# Tuning a nanobody against a MarR family regulator

The starting design is a 115-residue nanobody that sits against a MarR family transcriptional regulator from Paraburkholderia, or possibly one domain of it.

Target sequence: MKIAQQETAVAAFHEHVPSISSTQCGVILDAIQPGHDYSMSELVEMTGLQKSSISARLNKMRADGVLEHGPERKCRISGRTINPVRRKTA

Starting nanobody: EVQLVESGGGLVQAGESLRLSCAASGSTFPINWAGWYRQPPGKQREGVAAIYRSGATGYAESVKGRFAISKANAKNTVYLQMNSLRPEDTAVYYCKVSIDFRFYWGQGTQVTVSS

Co-folded model of the target and the binder:
Amino acid sequence: MKIAQQETAVAAFHEHVPSISSTQCGVILDAIQPGHDYSMSELVEMTGLQKSSISARLNKMRADGVLEHGPERKCRISGRTINPVRRKTA
Amino acid sequence: EVQLVESGGGLVQAGESLRLSCAASGSTFPINWAGWYRQPPGKQREGVAAIYRSGATGYAESVKGRFAISKANAKNTVYLQMNSLRPEDTAVYYCKVSIDFRFYWGQGTQVTVSS
Repeated sequence: MKIAQQETAVAAFHEHVPSISSTQCGVILDAIQPGHDYSMSELVEMTGLQKSSISARLNKMRADGVLEHGPERKCRISGRTINPVRRKTA
Repeated sequence: EVQLVESGGGLVQAGESLRLSCAASGSTFPINWAGWYRQPPGKQREGVAAIYRSGATGYAESVKGRFAISKANAKNTVYLQMNSLRPEDTAVYYCKVSIDFRFYWGQGTQVTVSS
């Protein structure tokens, strides 16, 4: 069970490397500028989070209607064709 | 605490060049990623250029071939070289950087291009 007071203190202690799901979603959302799209590999380089962590959070945020896939393009890191993510407009 | 200092903006004539700088201080960690954004008068902020940790770059279509983003890791500084400037490039330019799992925005610097 989460206790807001304890999680605030723990979150401050763990600022160097984010460890909880909501903090990682916040970092990813801060990377994602409205009106722009990003591949998974681009988000890894931007945030420093592990690919598996980004994958899981992107899946959740798409399911929640926060993010969506954009048109196919070449990934700026890998050069592979990908469907980037972007913020879903209301 | 991280501080970003943007510089290099100003008023120029169409066809001229400007070089924007964004220097990060107050951190022992390097810039991992950087981007330049701009907000034209009365319009939404839009992305201009980005540089990734790998050295890969991306540009808005409207600036490809004219603008170049670069990073000097030893100085923790990001640059935007803006060549062949046009009146439609007039905007407040912002740097955004990633340092140690956090993102920071610069204060913005005005670039005005007259014909």

Numbering runs sequentially along each chain, without an antibody scheme. Every structure here is computed, and every verdict on binding comes from a prediction rather than a measurement.

The binder's CDR2 lays Tyr52 across target Glu42, Glu45, Met46, Arg76 and Ile77, while Arg53 and Ser54 hydrogen-bond to target Glu45. In CDR3, Phe103 covers target Asp30, Ala31, Met46 and Thr47, and Phe101 reaches target residues 16–18, Gly48 and Leu49. CDR1 touches target His16 and Met46, and the framework meets target Gln33 and His36.

Each step makes several swaps in the incumbent, the best design so far. Swaps carry forward only when the variant takes its place.

## Step 1: What do F101Y and F103H do in CDR3?

Result: Predicted binding is much weaker. The two binder phenylalanines cover a stretch of target that includes Ala31, Met46 and Leu49, and with tyrosine and histidine no reliable pose emerges. Both replacements keep a ring but add polarity, which may be costly against these greasy side chains.

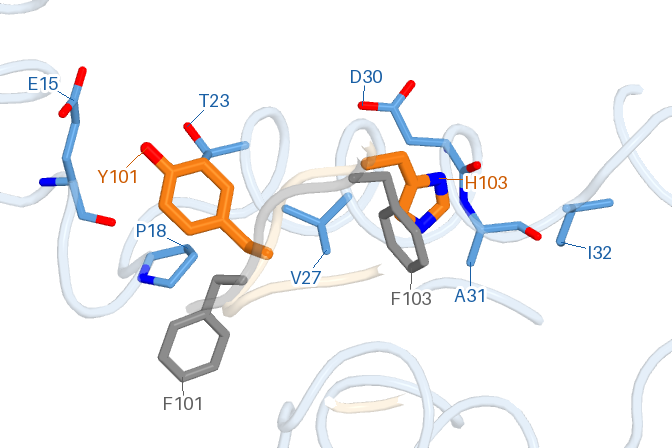
F101Y and F103H overlaid on the earlier pose near target Pro18, Val27 and Ala31, with old side chains gray, new ones orange and target residues blue. Each close-up shows one of several predicted models, with close polar atoms joined by dashes; some don't hold up in repeat predictions, and the text doesn't count them.

## Step 2: How do A56T and G58S fare in CDR2?

Result: Predicted binding is improved, and this variant becomes the incumbent. Binder Ala56 and Gly58 only graze the target loop holding Arg76 and Ile77. Now Thr56 rests against Ile77 and Ser58 against Arg76. Slightly larger side chains plausibly fill a gap, though the pose also shifts and neither swap can take sole credit.

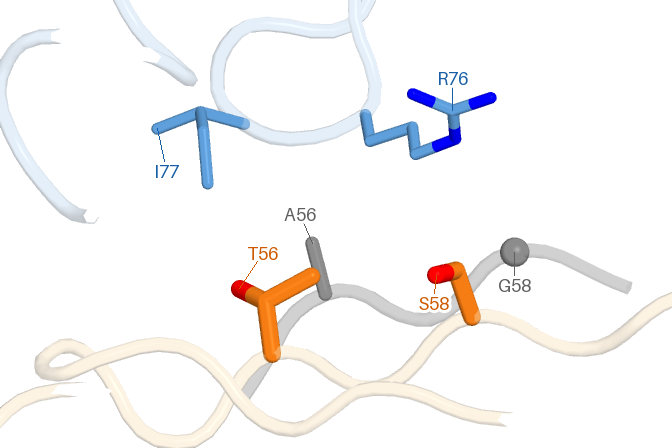
A56T and G58S beside target Arg76 and Ile77.

## Step 3: What follows from Y52W with R102N?

Result: The predicted effect is strongly negative. Binder Arg102 hardly reaches target Gln6 and Ala9, whereas Tyr52 nestles between the target's Glu42–Met46 helix and its Arg76–Ile77 loop. The variant cannot be placed with confidence. Tryptophan may be too bulky there, but Arg102 could matter in ways its contacts don't show.

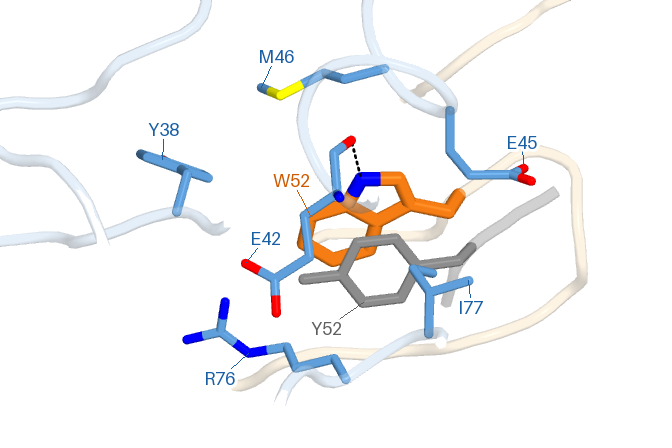
Y52W among target Glu42, Glu45, Met46, Arg76 and Ile77.

## Step 4: What if S58N accompanies R102N?

Result: Predicted binding is sharply reduced. Binder Ser58 lies against target Arg76, Arg102 is peripheral, and replacing both leaves the pose uncertain. Asparagine might crowd Arg76. R102N is also shared with step 3, so the contacts cannot settle which swap is responsible.

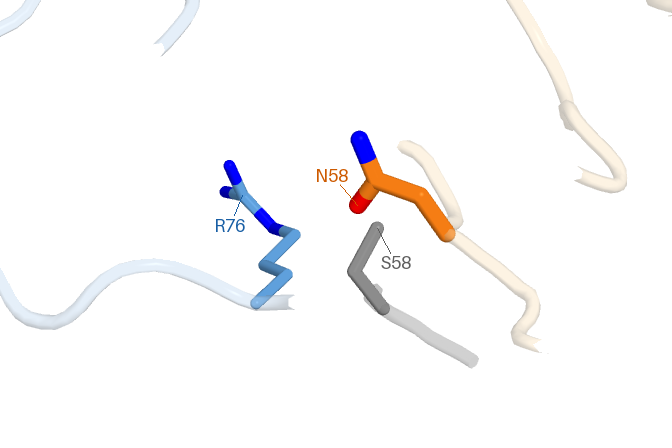
S58N next to target Arg76.

## Step 5: How does CDR3 take D100N and F103Y?

Result: This pair has a large negative predicted effect, and no dependable pose is found. In the incumbent, binder Asp100 only brushes target His14, while Phe103 presses on target Asp30, Ala31, Met46 and Thr47. Tyrosine adds just a hydroxyl, but that group may lack room or a hydrogen-bond partner between the helices.

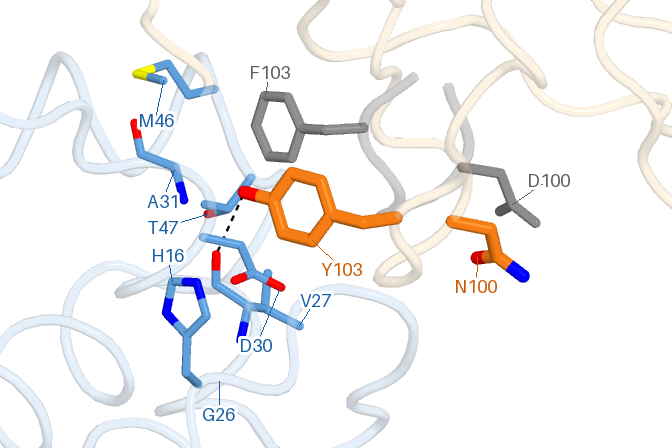
F103Y and D100N with target His16, Val27, Ala31 and Met46.

## Step 6: What happens with Y52P and F103E?

Result: Predicted binding is far weaker. Both binder rings lean on target Met46, and without them the model finds no convincing arrangement. Proline offers little of tyrosine's surface and constrains the backbone. Glutamate would bring a negative charge close to target Asp30, probably a poor match.

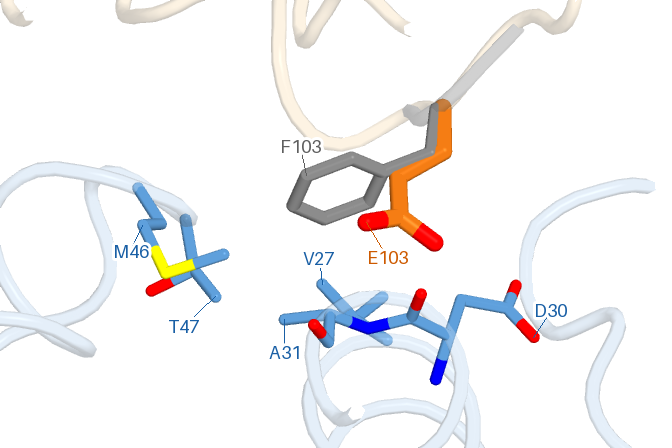
F103E superimposed on the earlier pose, near target Asp30, Ala31 and Met46.

## Step 7: Where do K96G and F103Y lead?

Result: They greatly reduce predicted binding, leaving no trustworthy pose. Binder Lys96 hydrogen-bonds to the backbone of target Asp30 and Ala31, right beside the surface that Phe103 covers. Glycine has no side chain to make those bonds. With the tyrosine from step 5 also present, the cost of losing the lysine is unclear.

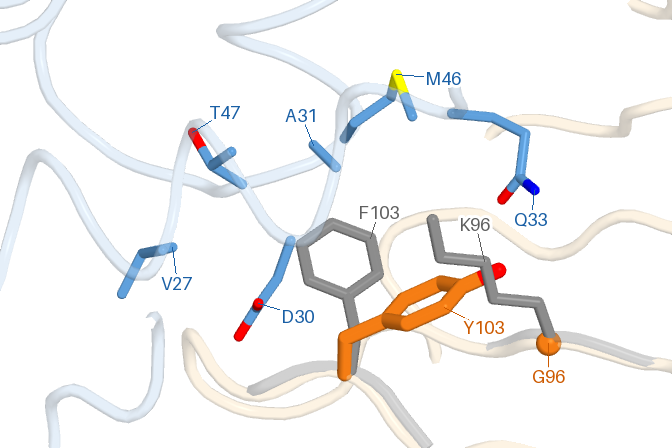
F103Y and K96G overlaid on the earlier pose by target Asp30, Ala31 and Gln33.

## Step 8: What comes of F29Q, Y52L, T56Y and F103N?

Result: The predicted effect is heavily negative, and the binder's placement becomes uncertain. Its Phe29 scarcely meets target His14, but the other three positions all pack against the target. Leucine and asparagine replace two broad rings, while tyrosine puts a large one where compact Thr56 meets target Ile77. Any of these could spoil the fit.

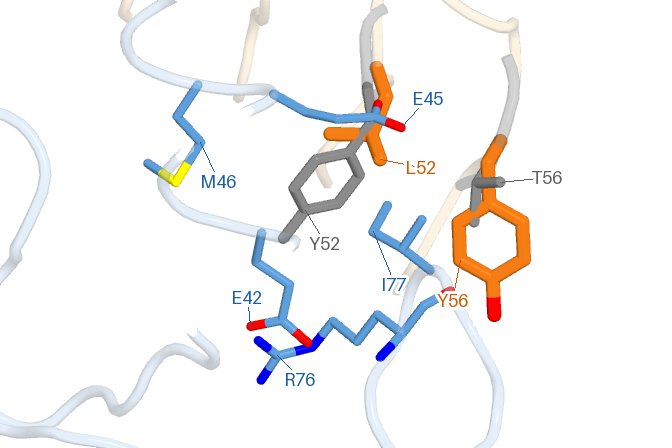
Y52L and T56Y laid onto the earlier pose near target Glu45, Met46 and Ile77.

## Step 9: What about N32T, Y52A, D100W and F103N?

Result: Predicted binding drops steeply, with no credible pose. Binder Asn32 and Asp100 have only glancing contacts, with target Glu45 and His14 respectively. The likelier trouble is shrinking both Tyr52 and Phe103, which would strip much of the cover from target Met46.

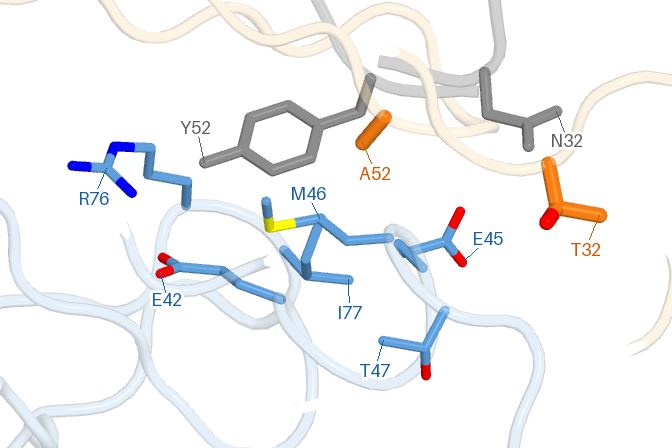
Y52A and N32T around target Glu42, Glu45 and Met46.

## Step 10: How do Y52Q, S54Y, S58E and D100T play out?

Result: Much weaker binding is predicted, and the complex has no settled geometry. Beyond the marginal Asp100, the binder gives up the Tyr52 ring, the small Ser54 hydroxyl that bonds to target Glu45, and Ser58 beside target Arg76. Glutamate could in principle pair with that arginine, but any such benefit fails to rescue this combination.

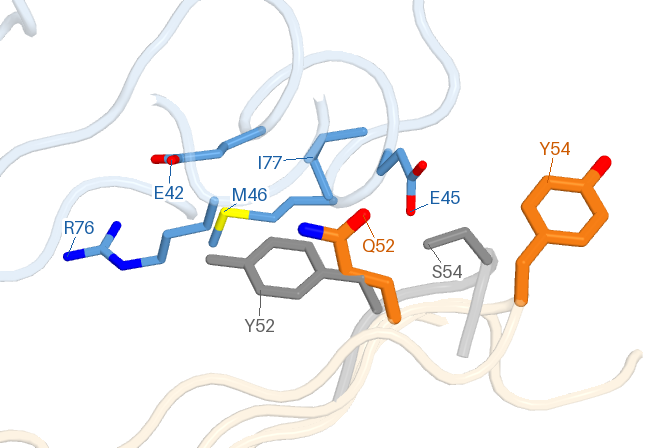
Y52Q and S54Y superimposed on the earlier pose beside target Glu45, Met46 and Arg76.

## Step 11: What do S98N and D100N do together?

Result: Predicted binding is stronger, so both swaps join the incumbent. Binder Asn98 keeps serine's hydrogen bond to the target Met46 backbone and adds packing on Met46 and Thr47, while Asn100 has no persistent contact. Elsewhere, binder Asn32 gains a bond to the Met46 backbone and Trp105 leaves target Gln33.

The extra packing is a plausible explanation, though removing a negative charge may also help. Since D100N is tolerated here, F103Y looks the likelier problem in step 5.

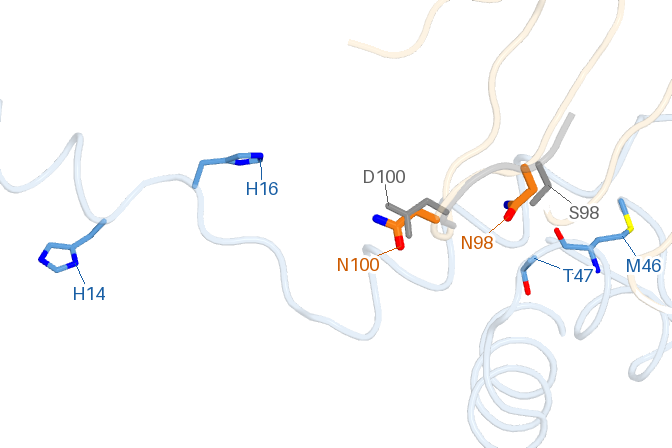
S98N and D100N with target His14, His16, Met46 and Thr47.

## Step 12: What is the effect of N32D, W33Y, R53L and S58R?

Result: The predicted effect is negative and large, with no reliable pose. In the incumbent, binder Asn32 bonds to the backbone of target Glu45 and Met46, Trp33 rests on Met46, and Arg53 contacts Glu45. Aspartate cannot donate hydrogen bonds as asparagine does, and tyrosine is smaller than tryptophan. Arginine at 58 might also repel target Arg76, which the serine just skims.

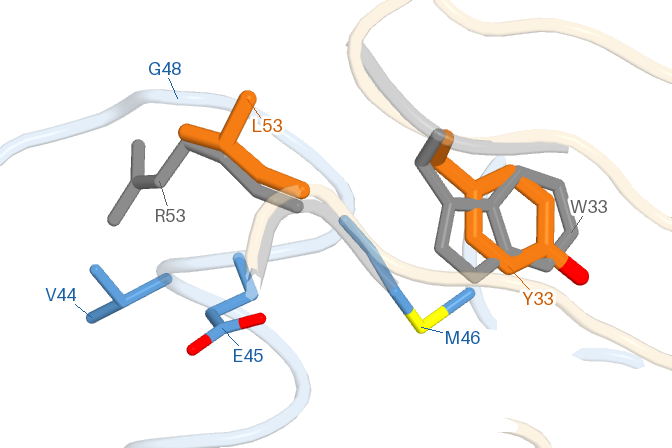
R53L and W33Y overlaid on the earlier pose near target Glu45 and Met46.

## Step 13: How does the binder handle W33T and Y52K?

Result: Predicted binding is greatly reduced. Binder Trp33 and Tyr52 both touch target Met46, and the pose is in doubt once they go. Lysine might seem suited to target Glu42 and Glu45, but a flexible chain is probably a poor substitute for a flat ring against Met46 and Ile77.

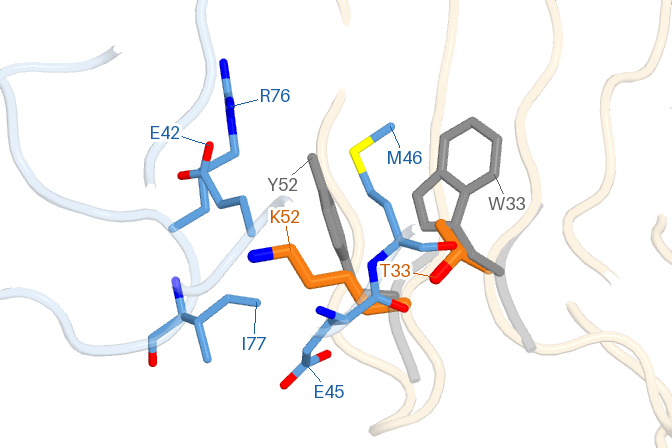
Y52K and W33T laid onto the earlier pose by target Glu42, Glu45 and Met46.

## Step 14: What happens when N32A pairs with Y52K?

Result: The variant's predicted binding is far weaker, and it has no clear pose. Binder Trp33 stays this time, but the Tyr52 ring goes, along with the Asn32 amide that can bond to the target backbone at Glu45 and Met46. The repeat casts suspicion on Y52K without isolating it.

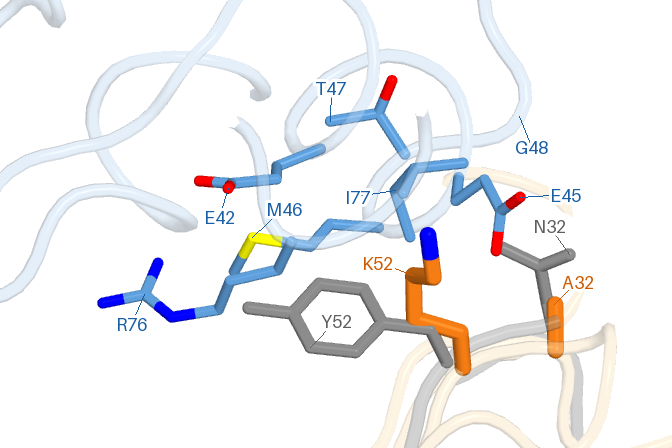
Y52K and N32A superimposed on the earlier pose near target Glu45, Met46 and Ile77.

## Step 15: What do T28S, P30S, R53A and F101I bring?

Result: The predicted effect is positive, and all four enter the incumbent. Binder Ile101 packs on target Val27 and Leu49, where phenylalanine met Gly48 and Leu49. A branched aliphatic side chain plausibly suits that hydrophobic pair.

Binder Ala53 gives up arginine's packing on target Glu45 but keeps the backbone hydrogen bond, and Asn32 loses its bond to target Met46. Binder positions 28 and 30 make no lasting contact before or after. The gain belongs to the whole set.

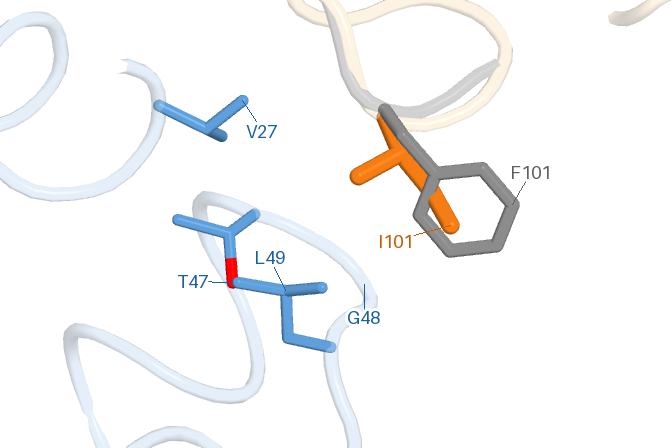
F101I among target Val27, Thr47, Gly48 and Leu49.

## Step 16: How do F29S, A53R, N98T and I101Y compare?

Result: Predicted binding is much reduced. Binder Tyr101 touches target Gly48 instead of Val27 and Leu49, and Phe103 also loses its contact with Val27. Binder Thr98 bonds to the target Met46 backbone but lacks asparagine's packing. Binder Arg53 keeps the backbone bond to target Glu45, position 29 stays clear of the target, and framework Arg45 loses its backbone bond to target Gln33. The thinner CDR3 packing is a plausible cause.

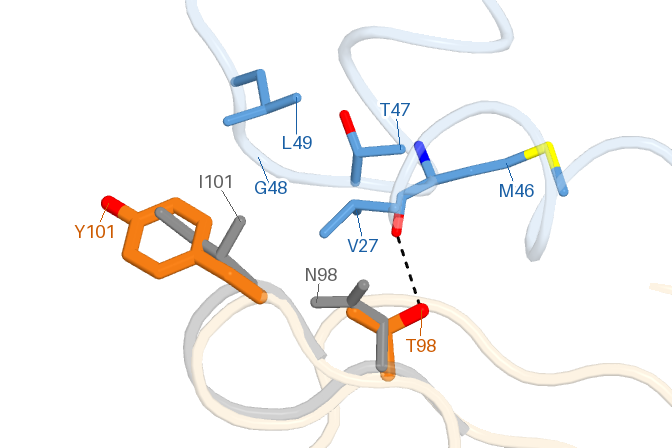
I101Y and N98T beside target Val27, Met46, Gly48 and Leu49.

## Step 17: What results from W33M and N98Q?

Result: A large negative effect is predicted, and no convincing pose remains. Binder Trp33 and Asn98 both contact target Met46. Methionine is hydrophobic but lacks tryptophan's broad face, and glutamine's extra carbon may carry its amide past the backbone partner that asparagine reaches.

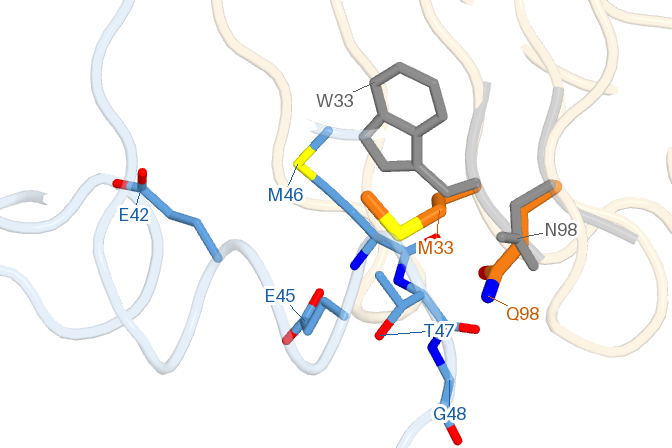
N98Q and W33M overlaid on the earlier pose around target Met46 and Thr47.

## Step 18: What if A53R and N98S restore two starting residues?

Result: Predicted binding is markedly weaker. Both binder positions keep their hydrogen bonds, to target Glu45 and Met46 respectively, but Ser98 lacks asparagine's packing on Met46 and Thr47. As in step 16, the backbone bond from binder Arg45 to target Gln33 disappears. Both variants restore Arg53 and replace Asn98, so either change could be responsible.

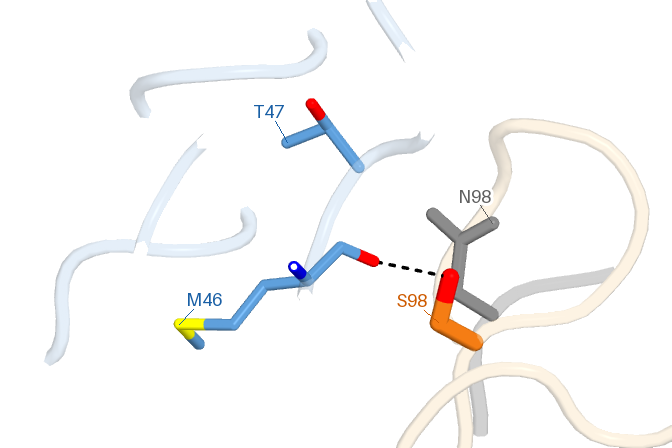
N98S next to target Met46 and Thr47.

## What this target wants

The best design is the incumbent from step 15, carrying T28S, P30S, R53A, A56T, G58S, S98N, D100N and F101I. Its interface is modelled with confidence, and its predicted binding is much stronger than the starting design's.

Final nanobody: EVQLVESGGGLVQAGESLRLSCAASGSSFSINWAGWYRQPPGKQREGVAAIYASGTTSYAESVKGRFAISKANAKNTVYLQMNSLRPEDTAVYYCKVNINIRFYWGQGTQVTVSS

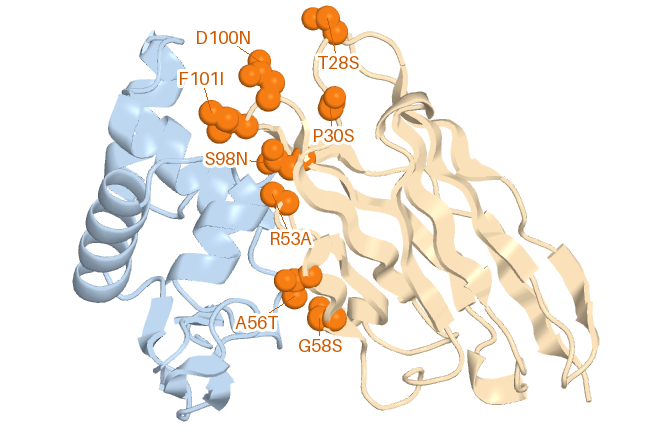
The final complex, with the target pale blue, the binder pale orange and side chains that differ from the start as orange spheres.

The predictions favor surrounding target Met46 with binder Trp33, Tyr52 and Phe103, plus Asn98, which both packs and hydrogen-bonds. They also favor branched, hydrophobic side chains for the flanking patches: binder Ile101 on target Val27 and Leu49, and the partly nonpolar Thr56 on target Ile77. Small residues appear to suit binder positions 53 and 58.

Hydrogen bonds complete the modelled interface. Binder Asn32, Ala53 and Ser54 hold target Glu45, Lys96 reaches the target Asp30 backbone, and the framework backbone bonds to target Gln33 and His36.

The predictions disfavor polar replacements for binder Phe103, tyrosine at 101, and every substitute tried for Trp33 or Tyr52. No swap was made alone, so these are patterns across combinations, but every variant that altered binder position 33, 52 or 103 lost its reliable pose.